Substitutions in a minibinder against a Vibrio LysR family regulator

The target is a LysR family transcriptional regulator from Vibrio, and the sequence used here may be just one domain of it. The site is a mostly helical surface, rich in leucines and bordered by charged residues.

Target sequence: MERHSLDDLLLFVSVARYQSLTQASERLNVPLATLSRKLKRLETNLNCRLFNRSAHHFALTNDGEKYYQLCEPLLLSLNNVTSRIATERQSLSGTSKYQRQLT

Starting design, a 90-residue minibinder: MSSSAREIDRLIDELEEIQRRAERALDSGEADNPDLRRALLKALLIAVKLRIRLLRRRAESDDDDDEVRRIRRRIDRYEREKERLARRLS

Structure prediction before any mutation:
């Protein structure tokens, strides 16, 4: 049913690497409430908790660590390759005449 | 070989490793959740689509007819894989 599972997993991996919802929100330019909602949606779809929250710590659960180890190398590599291809495409197709004068 | 062709080949190699990782994850007992499996299949589909695109660019910039023919055969195999993955996701 859930069409967003790959995107939500990528957000999960990013948050886990920053170990901070606030830092992930800032770095990803995603509102904090939106990020929190998408991670909760992911936990519902996976039927498990991925994060422990305490007053002092934001840490992975055992299930969170399992999914992180399974997904992190894959999703970060895919995101990196996709970004490199998209950046090349944007540079070729979206360049204004003023930007070409600078190169 | 040009630096653009080297970058394209490097990206293709990276995408092939991404595919192998996703396939291992799908084949492991750890990826048993249906939503996780769907996400991994989507990652496979993205990776194969990107490889087809990059291989087409490699074929367009290569003037060796035998090499272009080998690239076209690779594209044909990936087009079939793309169709299989798309059906599994539909």
């Amino acid at each position: 049913m859930e069409r967003h599972s790959l995107d939500d997993l990528l957000l999960f991996v990013s948050v886990a690497r920053y170990q901070s919802l606030t830092q992930a929100s800032e770095r990803l330019n995603v509102p904090l409430a939106t990020l929190s909602r998408k991670l909760k949606r992911l936990e519902t779809n996976l039927n498990c908790r991925l994060f422990n929250r305490s007053a002092h710590h934001f840490a992975l659960t055992n299930d969170g660590e399992k999914y992180y180890q399974l997904c992190e190398p894959l999703l970060l590599s895919l995101n990196n390759v996709t970004s490199r291809i998209a950046t090349e495409r944007q540079s070729l197709s979206g360049t204004s005449k003023y930007q070409r004068q600078l190169t | 070989m040009s630096s653009s062709a080297r970058e394209i080949d490097r990206l293709i190699d990276e995408l092939e490793e991404i595919q192998r990782r996703a396939e291992r994850a799908l084949d492991s007992g750890e990826a048993d959740n249906p939503d996780l499996r769907r996400a991994l299949l989507k990652a496979l589909l993205i990776a194969v689509k990107l490889r087809i695109r990059l291989l087409r660019r490699r074929a367009e910039s290569d003037d060796d007819d035998d090499e272009v023919r080998r690239i076209r055969r690779r594209i044909d195999r990936y087009e079939r894989e793309k169709e299989r993955l798309a059906r599994r996701l539909s």

The binder's first helix runs along the target from Leu70 to Arg84, while its second reaches target Leu6, Leu9, Tyr67 and Ile85. All structures and outcomes here come from computation, not from experiment. Each mutant is made from the running best, initially the starting design.

The variant with glutamate 7 to lysine and lysine 42 to methionine is predicted to engage the target far less strongly than the running best. In the first helix, Glu7 forms a salt bridge with target Arg84, whereas lysine sets a like charge beside it. In the second, Met42 gains contact with target Leu46. Repulsion may contribute, but the two substitutions cannot be separated, and both are dropped.

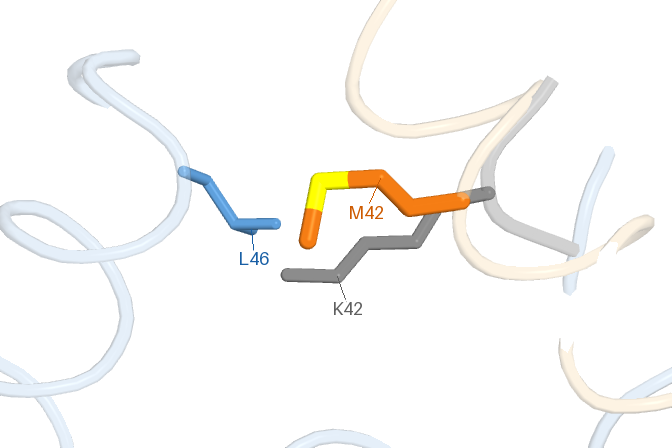
Lysine 42 to methionine near target Leu46, with the old binder laid onto the new pose, the old side chain gray, the new one orange and the target residue blue. Dashes in these pictures mark polar contacts in a single prediction; the description keeps to bonds found in a majority of the models.

The isoleucine 18 to tyrosine mutant is modelled as a far weaker binder. Ile18, in the first helix, lies against target Leu74, Ser77 and Leu78, while tyrosine meets Pro73 and Leu74. The ring probably fits poorly where the branched chain sat. New bonds from binder Arg38 and Lys42 to target Glu2 do not compensate, and isoleucine stays.

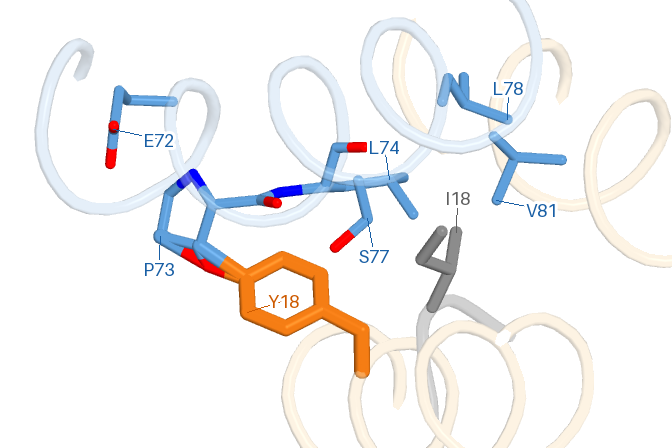
Isoleucine 18 to tyrosine, with target Pro73, Leu74, Ser77 and Leu78.

With glutamate 7 to arginine, the predicted grip neither tightens nor loosens appreciably. The salt bridge to target Arg84 gives way to one with target Glu88, and binder Arg10 no longer sits near Arg84. One ion pair seems to replace another, and the starting design stands.

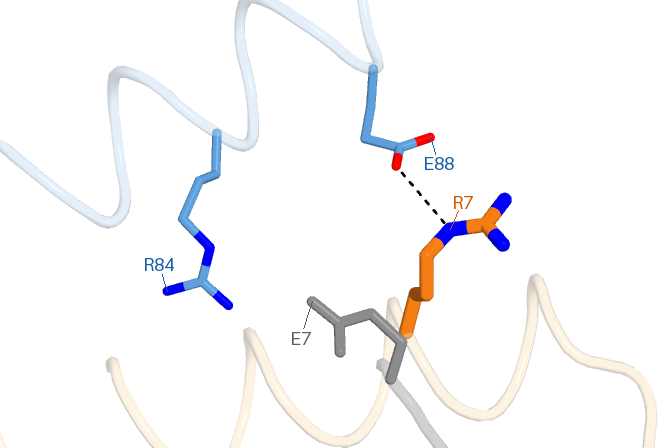
Glutamate 7 to arginine, with target Arg84 and Glu88.

Judged against the running best, isoleucine 18 to leucine with leucine 50 to tryptophan confers greatly diminished predicted binding. Leu18 keeps target Leu74 and Leu78 but loses Ser77, and Trp50, in the second helix, still meets target Ile85. These modest contact changes do not explain so large a loss. Neither substitution is kept.

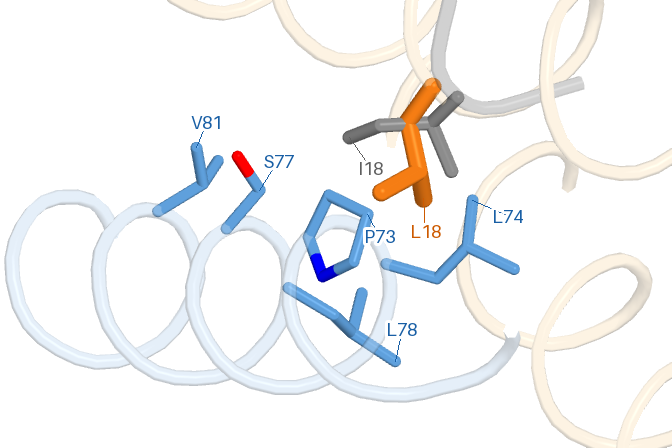
Isoleucine 18 to leucine, with target Leu74, Ser77 and Leu78.

The alanine 39 to isoleucine substitution enhances predicted affinity. In the second helix, Ala39 touches target Ser5 and Leu6, while isoleucine reaches Leu6 and Leu9, plausibly filling this hydrophobic patch better. Binder Asp32, in the loop, also gains a salt bridge with target Lys66 and a hydrogen bond to target Tyr67. This mutant becomes the running best.

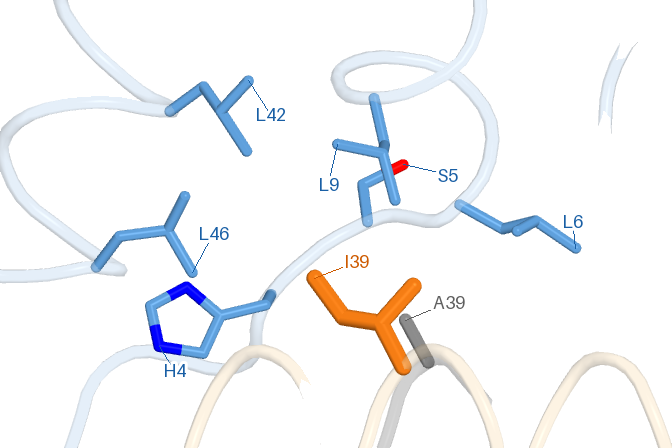
Alanine 39 to isoleucine, with target Ser5, Leu6 and Leu9.

Consider serine 4 to arginine with arginine 21 to leucine. The prediction is enhanced binding. Ser4 only grazes the target, and Arg4 finds no lasting partner. Farther along the first helix, Leu21 gives up arginine's hydrogen bond to the backbone of target Pro73 but rests on both Pro73 and Leu74. That nonpolar match is a plausible cause, though neither substitution is tested alone. Both are carried forward.

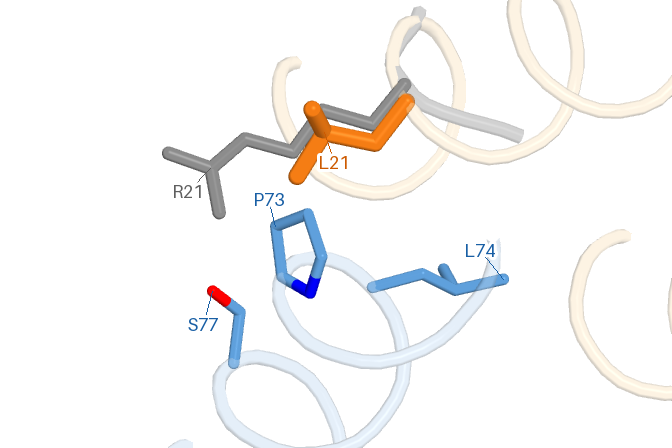
Arginine 21 to leucine, with target Pro73, Leu74 and Ser77.

The variant with leucine 11 to isoleucine and leucine 50 to threonine is expected to engage the target less strongly than the running best. Binder position 11 shifts from target Arg84 to Ile85, while the smaller, more polar Thr50 nearly loses Ile85. Either change in packing could be responsible, and both leucines remain.

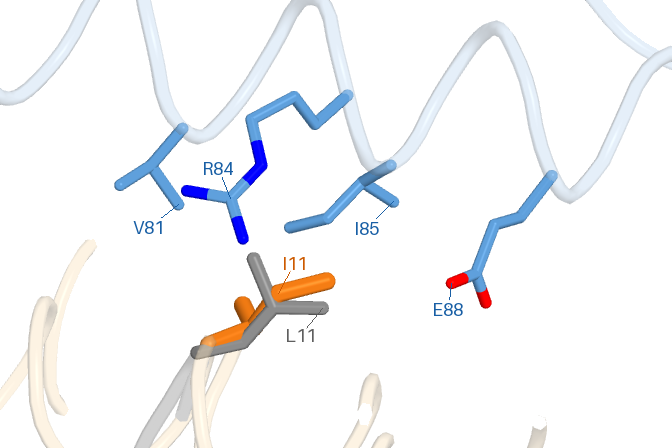
Leucine 11 to isoleucine, with target Val81, Arg84 and Ile85.

The isoleucine 39 to methionine mutant is little different from the running best in computed binding. In the current model, Ile39 contacts target Ser5, Leu6 and Leu9. The longer methionine trades Leu6 for target Leu42 and Leu46, while binder Asp35 loses Leu46. The patch appears to accept either hydrophobic shape, and isoleucine is retained.

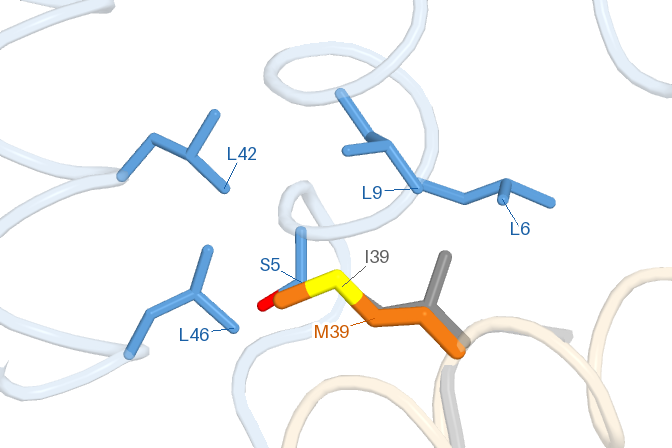
Isoleucine 39 to methionine, with target Leu6, Leu9, Leu42 and Leu46.

With glutamate 14 to aspartate, the modelled grip stays about the same. Both acids lie against target Val81 from the first helix and pair with target Arg84, so the shorter chain apparently reaches far enough. The running best is unchanged.

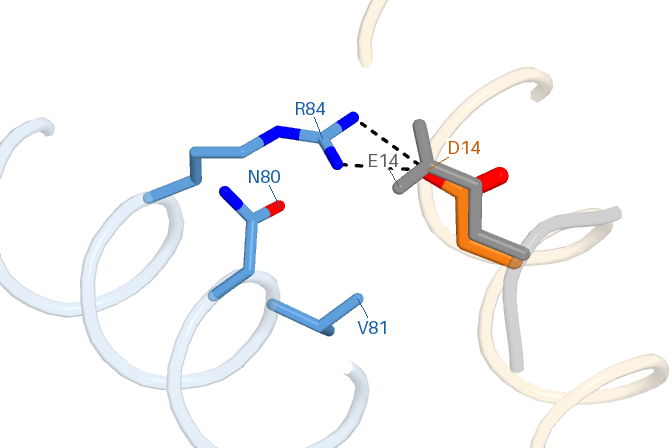
Glutamate 14 to aspartate, with target Asn80, Val81 and Arg84.

Against the running best, glutamate 7 to aspartate with aspartate 35 to glycine confers essentially no change in predicted binding. Asp7 loses the bridge to target Arg84, and Gly35, in the second helix, scarcely reaches target Leu46. Binder Asn33 gains packing with target Leu46 and Tyr67, and binder Leu36 with target Cys71, which may offset the losses. Neither substitution is adopted.

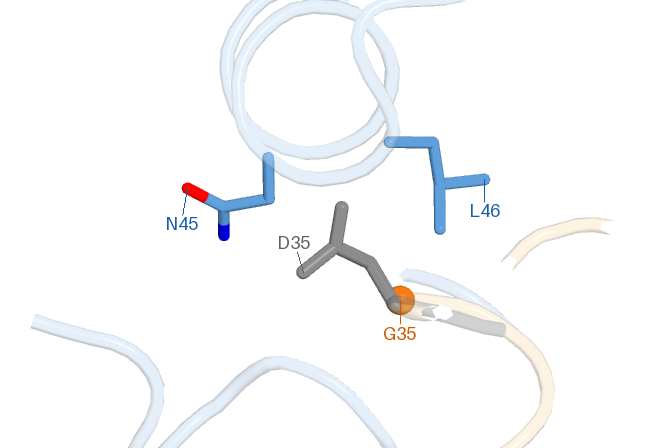
Aspartate 35 to glycine, with target Asn45 and Leu46.

The substitutions glutamate 30 to alanine and alanine 43 to tryptophan together sharply reduce predicted affinity. In the loop, Ala30 largely lets go of target Lys66. In the second helix, Ala43 only skims the target, whereas tryptophan presses against its Leu6, Leu9, Cys71, Leu74, Leu75 and Leu78. More contact need not mean a better fit: the ring may crowd this space, although the loop change could also matter. Both are discarded.

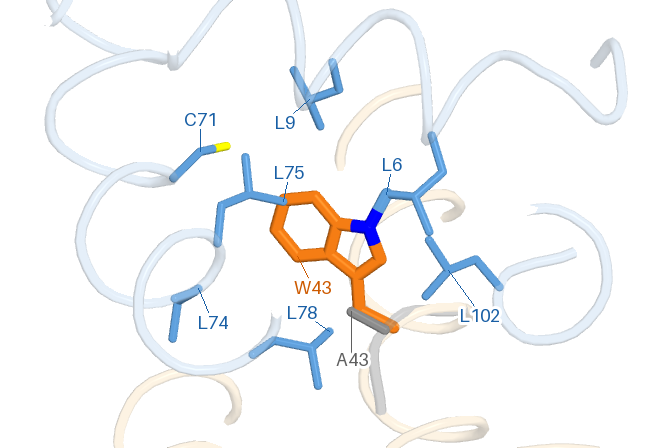
Alanine 43 to tryptophan, with target Leu6, Leu9, Cys71, Leu74, Leu75 and Leu78.

Take glutamate 14 to aspartate with aspartate 35 to phenylalanine. The prediction is little effect on binding. Asp14 again preserves its contacts, Phe35 extends from target Leu46 to Ser5 and Asn45 as well, and binder Arg4 pairs with target Glu88. The ring's new neighbours are polar and may offer it little. The running best stands.

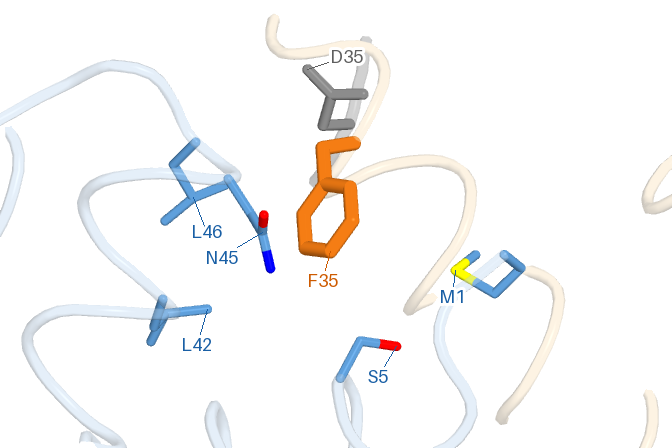
Aspartate 35 to phenylalanine, with target Ser5, Asn45 and Leu46.

The variant with arginine 38 to lysine and arginine 53 to aspartate is predicted to engage the target about as strongly as the running best. Both lie in the second helix. Lys38 loses a faint contact with target Glu2, while Asp53 pairs with target Arg89 where arginine had no stable partner. Such a bridge may only just repay the cost of shedding water. Both arginines stay.

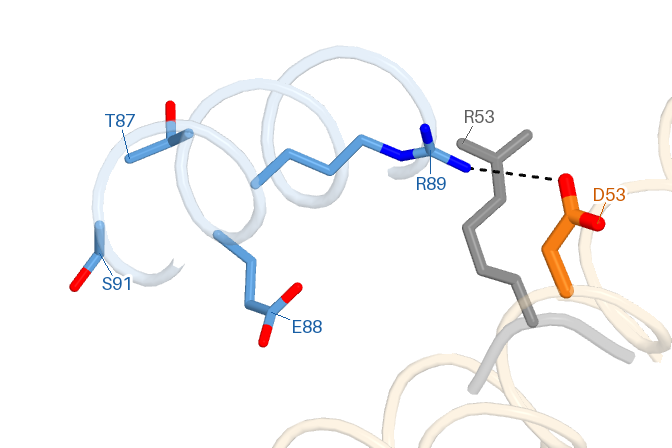
Arginine 53 to aspartate, with target Glu88 and Arg89.

The glutamate 7 to arginine mutant, now made in the current running best, is much the same in modelled binding. Position 7 again swaps target Arg84 for Glu88, which binder Arg4 also engages. Having both charges nearby on the target seems to give either side chain a partner. Glutamate is retained.

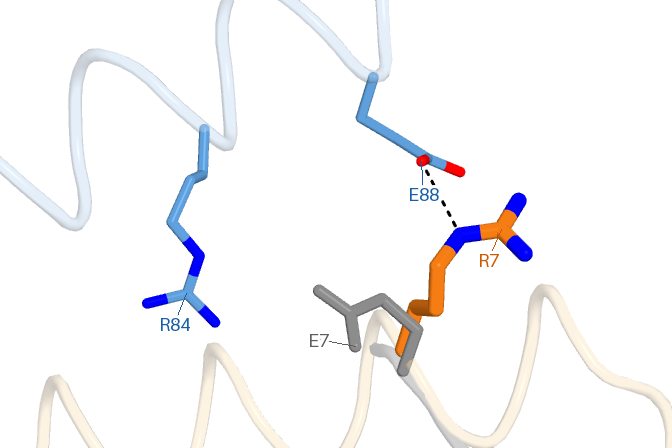
Glutamate 7 to arginine, with target Arg84 and Glu88.

With arginine 57 to lysine, the predicted grip hardly changes. Binder Arg57, in the second helix, bridges to target Glu88, whereas lysine merely brushes target Leu92. The bridge therefore seems to contribute little, and the substitution is not taken up.

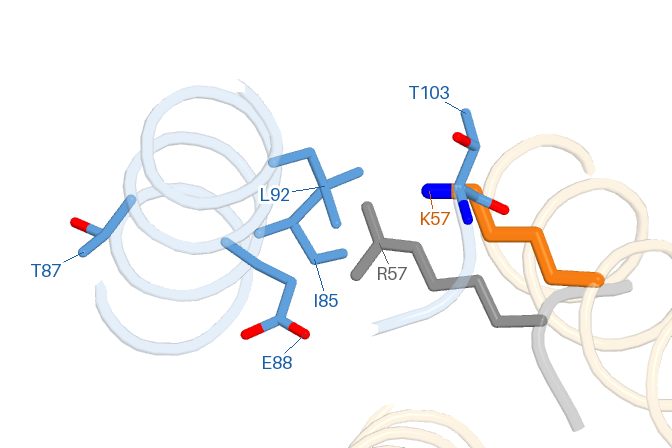
Arginine 57 to lysine, with target Glu88 and Leu92.

Compared with the running best, glutamate 30 to methionine with leucine 36 to phenylalanine confers no clear change in computed binding. Met30 keeps target Lys66 and adds Tyr67 and Leu70. Phe36 keeps target Leu9 and Tyr67 and adds Leu70 and Cys71, while binder Asp35 moves from target Leu46 to Asn45. The contacts do not explain why the extra packing brings no gain. Neither substitution is kept.

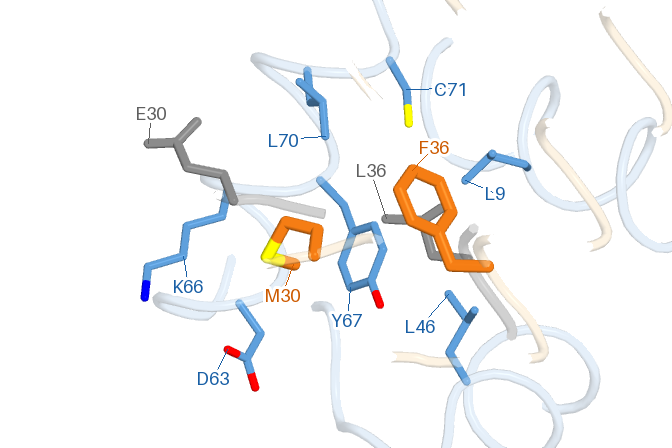
Leucine 36 to phenylalanine and glutamate 30 to methionine, with target Leu9, Lys66, Tyr67, Leu70 and Cys71.

The best design overall carries serine 4 to arginine, arginine 21 to leucine and alanine 39 to isoleucine. It is predicted to bind far better than the start, with a confidently modelled interface.

Final design: MSSRAREIDRLIDELEEIQRLAERALDSGEADNPDLRRILLKALLIAVKLRIRLLRRRAESDDDDDEVRRIRRRIDRYEREKERLARRLS

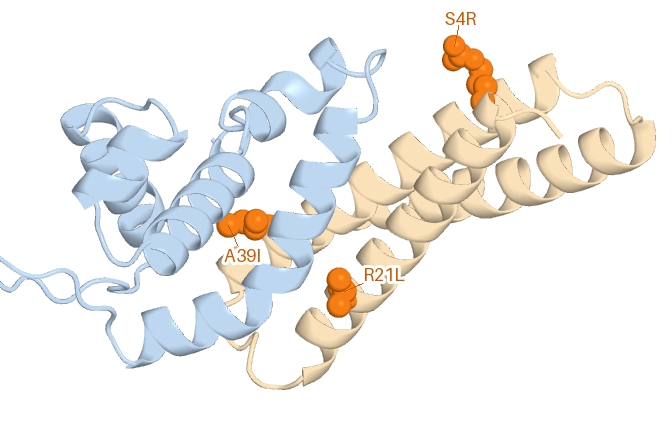
The whole final complex, with the target pale blue, the binder pale orange and side chains that differ from the start as orange spheres.

The predictions favor medium-sized hydrophobic side chains on this target's nonpolar surface. Binder position 39 does better with isoleucine than alanine against target Leu6 and Leu9, and methionine serves about as well. Binder position 18 favors isoleucine, which ends up against target Ser77, Leu78 and Val81. Leucine at binder position 21 appears to suit target Pro73 and Leu74, though it arrives together with binder Arg4. Binder Leu11, Leu15, Leu36 and Leu50 extend the packing, with Ala22 and Ala25 lying close against the target helix.

Around this core, the models support an acid at binder position 14 for target Arg84, and binder Asp32 for target Lys66 and Tyr67. The salt bridges at binder positions 7, 53 and 57 appear more dispensable. The predictions argue against tyrosine at binder position 18. With less certainty, because each comes paired with another substitution, they also discourage tryptophan at 43 or 50, threonine at 50, leucine at 18, isoleucine at 11, and lysine at 7 with methionine at 42.